The target was thiamine biosynthesis protein ThiS from a Thermoprotei archaeon.

Target sequence: MPSLKVIHSYEIPPRIEVVEVKKGETLAEALYKMNIKYDAVIVAHEKEIVSDPKSFRIEKDTIIEILEILDGG

Starting nanobody, numbered sequentially along the chain: QVQLQESGGGLVQAGGSLRLSCAAAGRTDSIYLMGWFRQAPGKEREFVGTMRLSSGTTYYADSVKGRFIISRDNAKNTVYLQMNSLKPEDTAVYYCAALAELDDYPFTYIYWGQGTQVTVSS

Co-folded model of the target and the binder:
Amino acid sequence: MPSLKVIHSYEIPPRIEVVEVKKGETLAEALYKMNIKYDAVIVAHEKEIVSDPKSFRIEKDTIIEILEILDGG
Amino acid sequence: QVQLQESGGGLVQAGGSLRLSCAAAGRTDSIYLMGWFRQAPGKEREFVGTMRLSSGTTYYADSVKGRFIISRDNAKNTVYLQMNSLKPEDTAVYYCAALAELDDYPFTYIYWGQGTQVTVSS
């Protein structure tokens, strides 16, 4: 089972959380299990913004950064 | 640090065009990605598009592909959002964003402008 390392970069100091995920699980599903709504956060992967976490499939050990928590506007 | 200032918002009729600008100041050498988000009343802030500054490569949300174009002026540390074929559903506050990695700190920071209002009337 691949691991997902989630870096909470918006926290001071940044907080790192590691979870195991099912191969092919989407980032949106993984975040939901962590009580994070995918549409309430800005997420980066390999220095790019993940525009659609519902379409981001986790196939291998993956590192993502949560850059910002949106407060719903 | 990094400061961002948007400009160019306003009122435009459906089918019209508008060009937004975002000028970056401060530690601009640490910025590797710039882009645009928008937020309509009562909705979450929504991704619009980004440009990787090293290559000029762009990426867009499906809702704006083919209508919006991100470009840059290398000499001015400025990115632009050209919005064509505007629709009432494009009405929102548009925010510029910059992703930067500071020296010796291996985490990404996101910086925001103050936002500029775009209103598309039917």

Every structure and outcome here was computed, with effects judged by comparing predicted complexes rather than by measurement.

The first variant carried p.Glu101Tyr in the binder's CDR3 and was predicted to bind worse. Glu101 had formed a salt bridge with target Lys47, which neutral tyrosine could not replace. The variant could not be placed reliably on the target, and the starting sequence remained the working design.

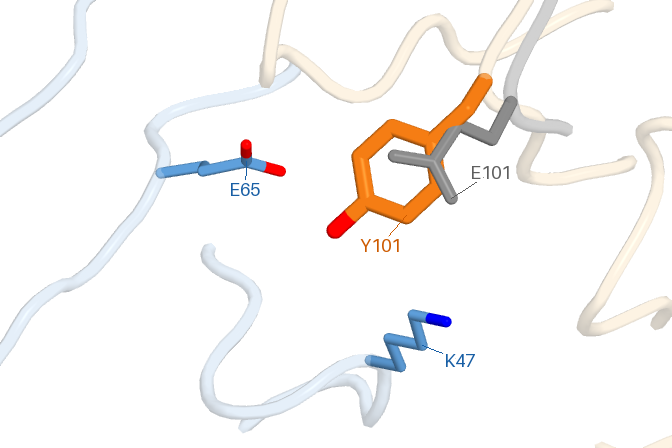
Binder p.Glu101Tyr near target Lys47 and Glu65, with the old side chain gray, the new one orange and target residues blue. The close-ups each come from a single predicted structure, whose polar contacts are dashed; only those that persist from model to model count as bonds in the text.

Tried p.Leu33Gly in CDR1; binding dropped, per the model. Leu33 had rested against target Ile49, and glycine offered no side chain to cover it. Lost nonpolar contact or a looser loop may have been responsible, though the new pose was uncertain.

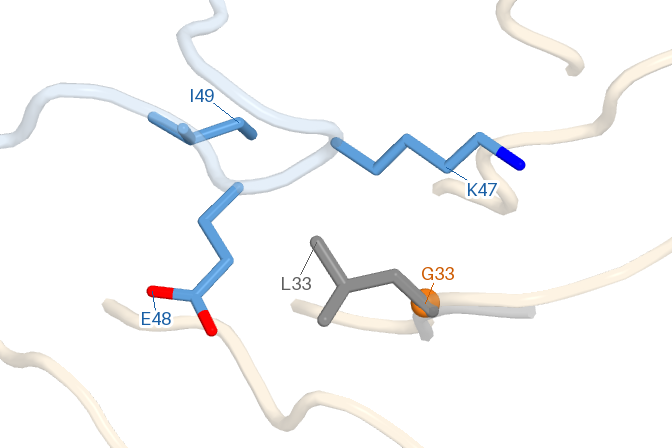
Binder p.Leu33Gly near target Lys47, Glu48 and Ile49.

When p.Tyr32Lys, p.Leu33Arg and p.Phe107Met were introduced together, predicted binding declined sharply. The original residues had touched target Lys47, Ile49, and Ile7 with Pro14, respectively. Two new positive charges near Lys47 could have been unfavorable, but no dependable pose emerged and no single mutation could be blamed.

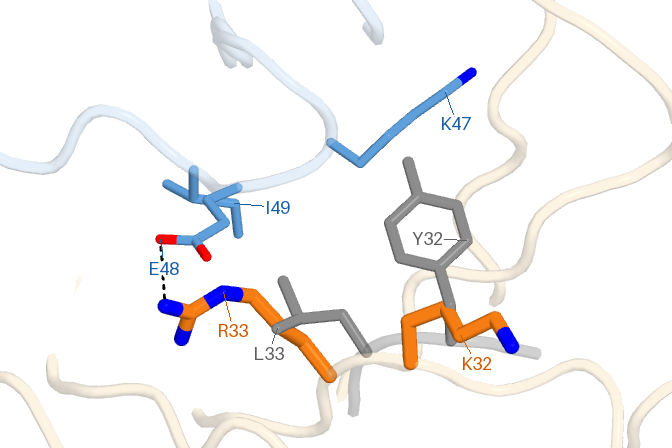
Binder p.Leu33Arg and p.Tyr32Lys near target Lys47, Glu48 and Ile49.

The p.Ile110Thr variant, in CDR3, was predicted to bind far worse. Ile110 had lain against Leu67 on a target strand. Threonine kept the branched shape but was smaller and more polar, suggesting that this spot needed a fully hydrophobic partner. Its placement was unresolved.

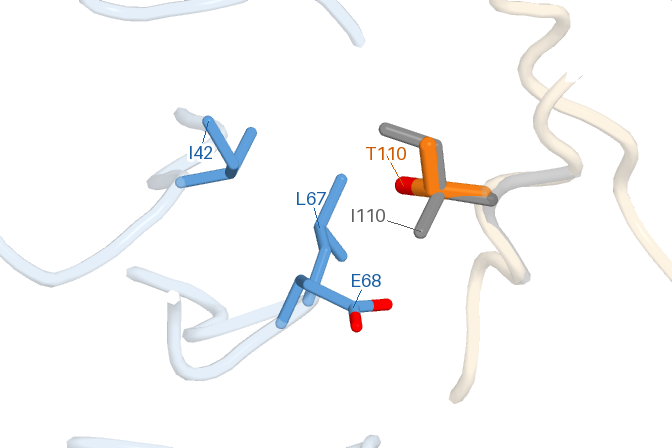
Binder p.Ile110Thr, overlaid on the earlier pose, near target Ile42, Leu67 and Glu68.

Tried p.Phe107Tyr in CDR3; modelled binding held steady. Both rings contacted target Ile7 and Pro14, so the added hydroxyl seemed tolerated without offering anything. The working design kept phenylalanine.

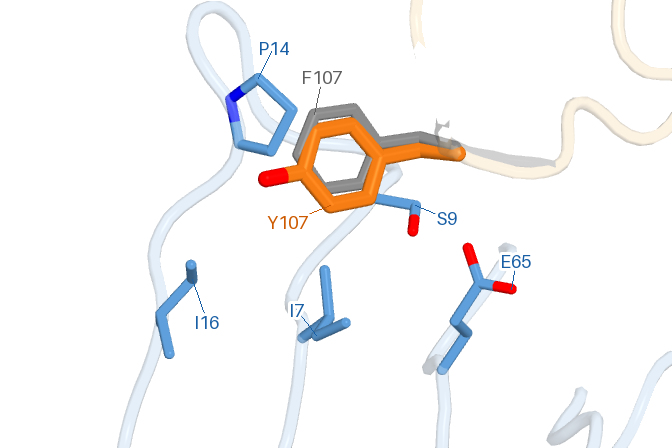
Binder p.Phe107Tyr near target Ile7, Ser9, Pro14, Ile16 and Glu65.

With p.Leu99Ile in CDR3, predicted binding declined. Leu99 had spanned target Ile49 and Leu67. Isoleucine, equally hydrophobic but branched nearer the backbone, may have fitted less well in this version of the loop, though the pose was too uncertain to tell.

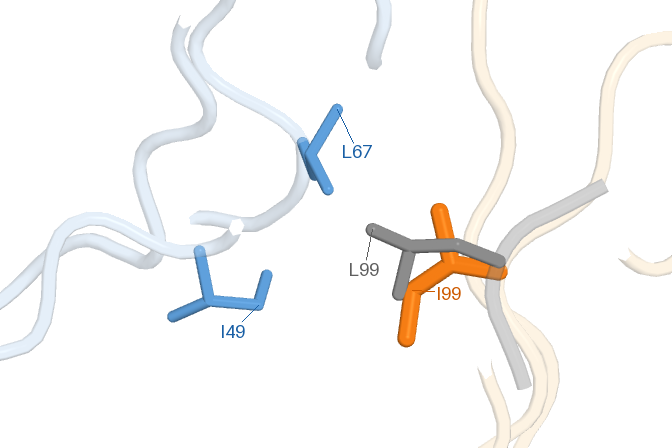
Binder p.Leu99Ile near target Ile49 and Leu67.

The p.Glu101Lys variant was expected to bind far worse, and it lacked a trustworthy pose. The former salt-bridge partner of target Lys47 now carried the same charge as that lysine. Repulsion would explain why this reversal cost more than neutral tyrosine had.

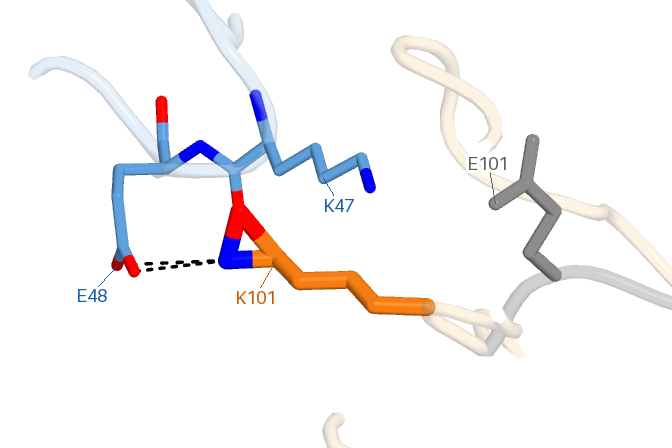
Binder p.Glu101Lys near target Lys47 and Glu48.

Tried p.Leu33Arg with p.Thr50Asn in CDR2; binding fell steeply, per the model. Leu33 had contacted target Ile49, while Thr50 had only grazed it. More polar groups probably suited that hydrophobic residue poorly, but the complex was ill defined and the two effects were inseparable.

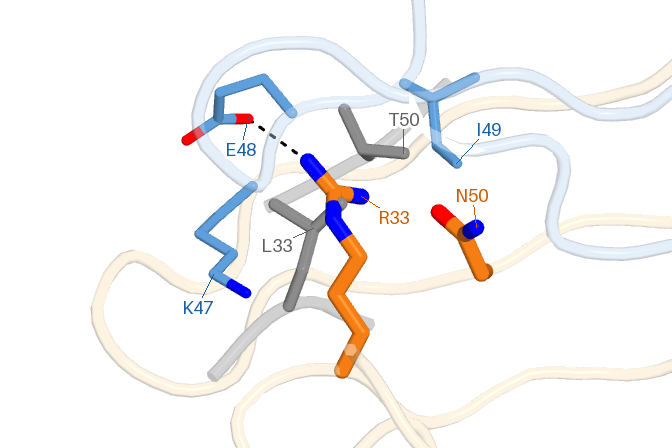
Binder p.Leu33Arg and p.Thr50Asn near target Lys47, Glu48 and Ile49.

When p.Tyr109Arg was introduced into CDR3, predicted binding improved. Neither tyrosine nor arginine held a consistent contact with the target, so the contacts did not explain the gain. This variant became the working design.

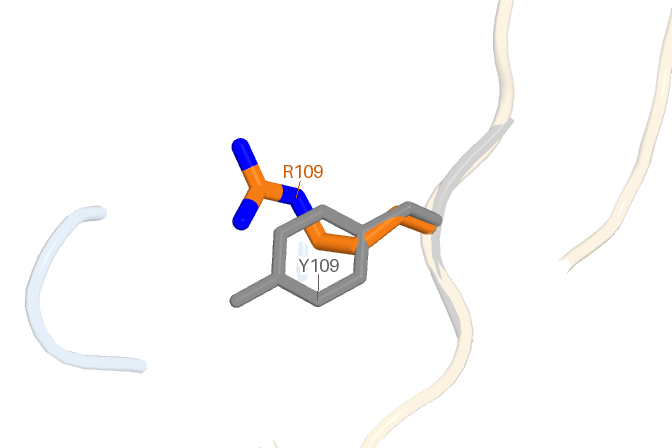
Binder p.Tyr109Arg, with no target residue close enough to draw.

The variant combining p.Leu99Ile, p.Tyr105Thr and p.Phe107Leu, all in CDR3, was predicted to bind worse. Ile99 lost target Leu67 and only brushed Ile49, Thr105 lost the tyrosine's contact with Pro14, and Leu107 kept Pro14 but not Ile7. In the binder's framework, Phe37 left target Ile49, while Glu44 gained contact and a hydrogen bond with the backbone of target Gly72. Thinner hydrophobic coverage apparently outweighed that addition.

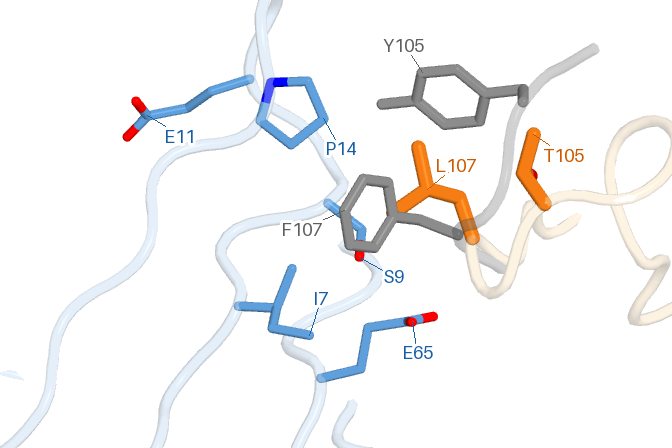
Binder p.Phe107Leu and p.Tyr105Thr near target Ile7, Ser9, Glu11, Pro14 and Glu65.

Tried p.Leu99Gly with p.Tyr105Thr; modelled binding dropped. Neither smaller residue kept a stable contact, giving up target Ile49, Leu67 and Pro14 at these positions. Binder Phe37 moved from target Ile49 to Leu70, and binder Tyr59 and Trp112 lost hydrogen bonds to target Ser51 and Glu68. New contacts from binder Glu44 to target Gly72 and binder Arg52 to target Glu48 seemed not to compensate.

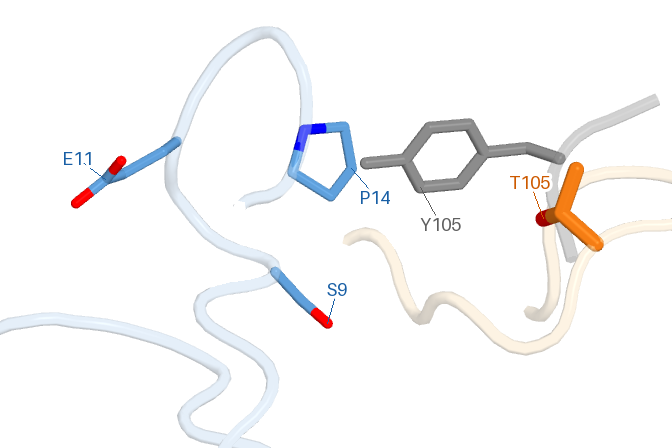
Binder p.Tyr105Thr near target Ser9, Glu11 and Pro14.

When p.Ile110Arg was introduced, predicted binding declined sharply and the pose became unreliable. A long, charged side chain had replaced the isoleucine against target Leu67. Together with the threonine result, this pointed to a need for nonpolar contact here, even with target Glu68 nearby.

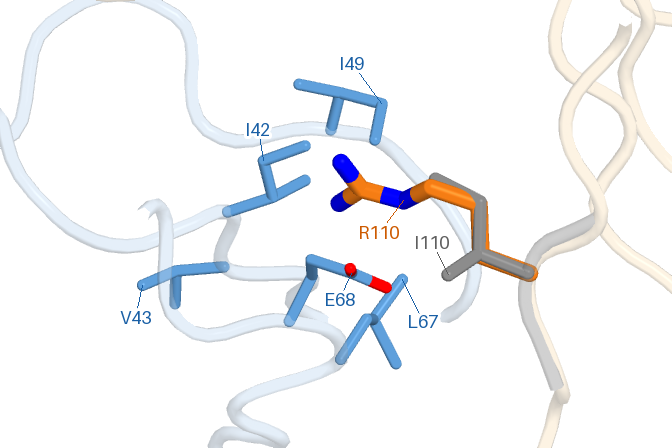
Binder p.Ile110Arg, overlaid on the earlier pose, near target Ile42, Val43, Ile49, Leu67 and Glu68.

The variant with p.Leu33Tyr, p.Leu99Asn and p.Thr108Ile was expected to bind far worse. The leucines had covered target Ile49 and Leu67, while Thr108 in CDR3 had touched Leu67 and hydrogen-bonded to target Glu65. Asparagine added polarity at a greasy site and isoleucine removed a hydroxyl, but without a credible pose the cause stayed open.

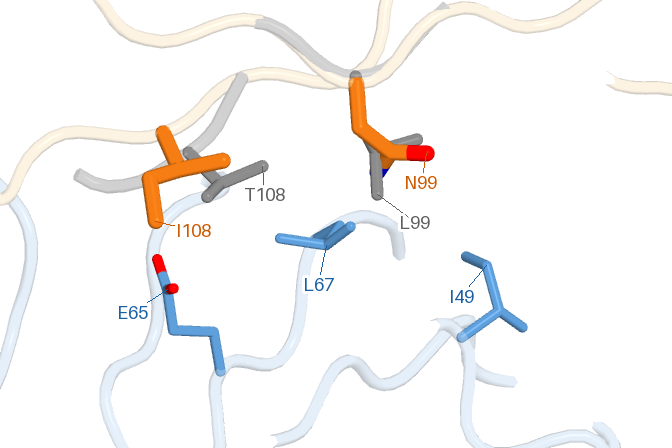
Binder p.Thr108Ile and p.Leu99Asn, overlaid on the earlier pose, near target Ile49, Glu65 and Leu67.

Tried p.Leu102Ile, p.Pro106Asp and p.Thr108Ser in CDR3; binding rose, per the model. Ser108 gave up target Leu67 but kept the hydrogen bonds to Glu65, including the backbone one, and added another to Lys47. Asp106 lightly touched that lysine, binder Glu101 also settled against it, and position 102 still made no lasting contact. A richer polar network around target Lys47 may have helped, though no mutation was tested alone. All three entered the working design.

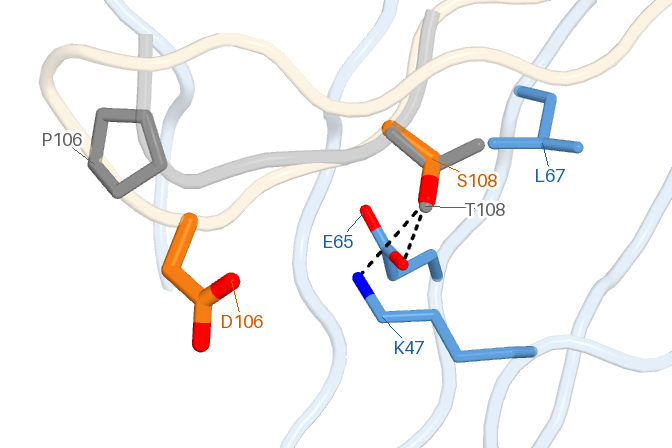
Binder p.Thr108Ser and p.Pro106Asp near target Lys47, Glu65 and Leu67.

With p.Leu99Ile and p.Phe107Leu introduced, predicted binding held steady. This time Ile99 retained target Ile49 and Leu67, suggesting that its fit depended on the surrounding residues, while Leu107 again reached Pro14 but not Ile7. Binder Leu33 gained contact with target Glu48, and binder Tyr105 a backbone hydrogen bond to target Lys47. Binder Phe37 lost target Ile49, and binder Arg109 lost a hydrogen bond it had by then formed to the backbone of target Ser9. Neither mutation was kept.

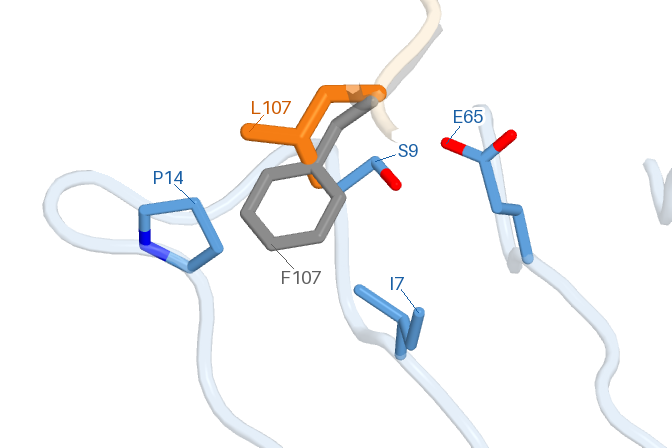
Binder p.Phe107Leu near target Ile7, Ser9, Pro14 and Glu65.

The variant pairing p.Leu33Lys with p.Phe107Ile was predicted to bind far worse and could not be positioned with confidence. It put a positive charge near target Lys47 and Ile49 and removed the ring that had met target Ile7 and Pro14. Either change could have contributed.

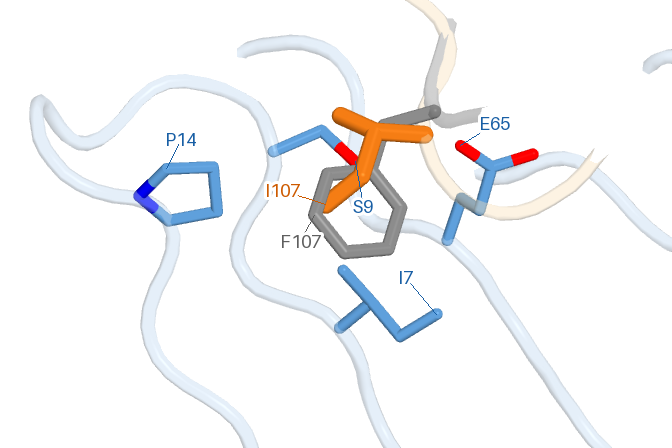
Binder p.Phe107Ile near target Ile7, Ser9, Pro14 and Glu65.

Tried p.Tyr32Phe in CDR1 with p.Tyr59Asn in CDR2; modelled binding rose. Phe32 still lay against target Lys47, so that contact needed no hydroxyl. Asn59 gave up the hydrogen bond to target Ser51, and binder Glu101 lost its contact and salt bridge with target Lys47. These losses did not explain the gain, but suggested that neither bond was indispensable. Both mutations joined the working design.

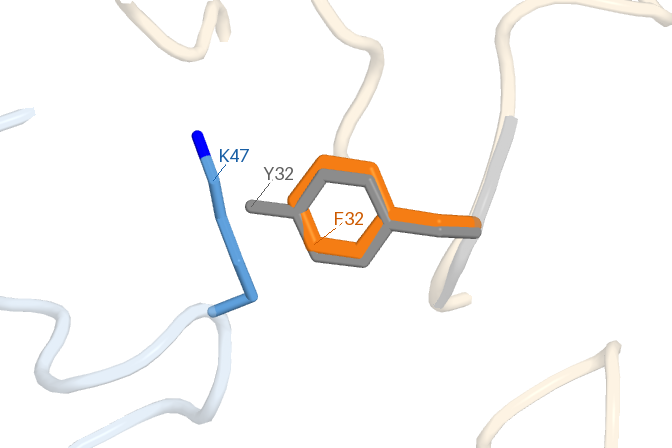
Binder p.Tyr32Phe beside target Lys47.

When p.Leu33Phe, p.Phe107Asn and p.Arg109Gly were introduced, predicted binding declined sharply. Leu33 had by now been resting on target Glu48, Phe107 on Ile7 and Pro14, and Arg109 had skimmed Ser9 and Ile12. Crowding at 33, lost hydrophobic surface at 107 and added flexibility at 109 were all plausible causes, which the uncertain pose could not separate.

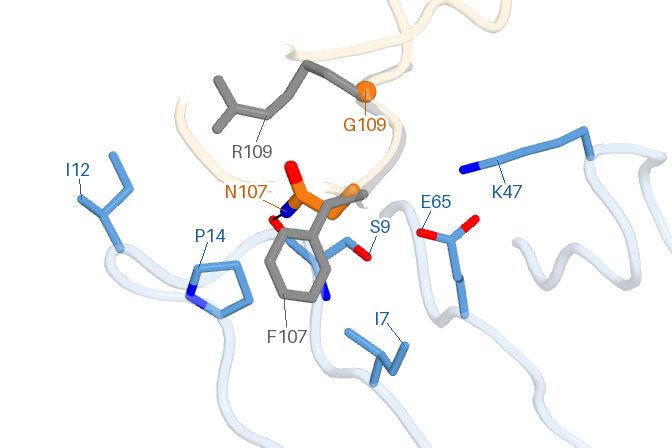
Binder p.Phe107Asn and p.Arg109Gly near target Ile7, Ser9, Ile12, Pro14, Lys47 and Glu65.

The best design overall carried p.Tyr32Phe, p.Tyr59Asn, p.Leu102Ile, p.Pro106Asp, p.Thr108Ser and p.Tyr109Arg. It was predicted to bind far better than the start, with moderate confidence in its interface.

Final sequence: QVQLQESGGGLVQAGGSLRLSCAAAGRTDSIFLMGWFRQAPGKEREFVGTMRLSSGTTNYADSVKGRFIISRDNAKNTVYLQMNSLKPEDTAVYYCAALAEIDDYDFSRIYWGQGTQVTVSS

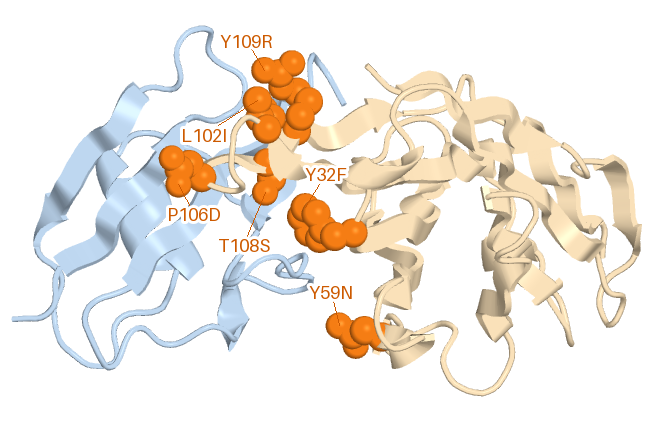
The whole final complex, with the target pale blue, the binder pale orange and side chains differing from the start as orange spheres.

Overall, the predictions favored hydrophobic cover for target Ile42, Ile49 and Leu67. Binder Leu99 and Ile110 supplied it, along with the unmutated framework residues Phe37, Phe47 and Trp112, the last also hydrogen-bonding to target Glu68. Target Ile7 and Pro14 were best covered by an aromatic ring at binder position 107, although leucine was tolerated in one combination.

Around target Lys47, Glu48 and Glu65, the favored binder offered a ring at 32, leucine at 33, a small hydroxyl side chain at 108, and Arg52, which hydrogen-bonded to the Lys47 backbone and formed a salt bridge with Glu48. Glutamate at 101 and arginine at 109 were also preferred, though neither held a firm contact in the final model. The predictions argued against polar or charged residues at binder position 110, positive charge at 101, and replacing Leu33, although only glycine was tested there alone. Variants with glycine or asparagine at 99 also fared worse, always alongside other mutations.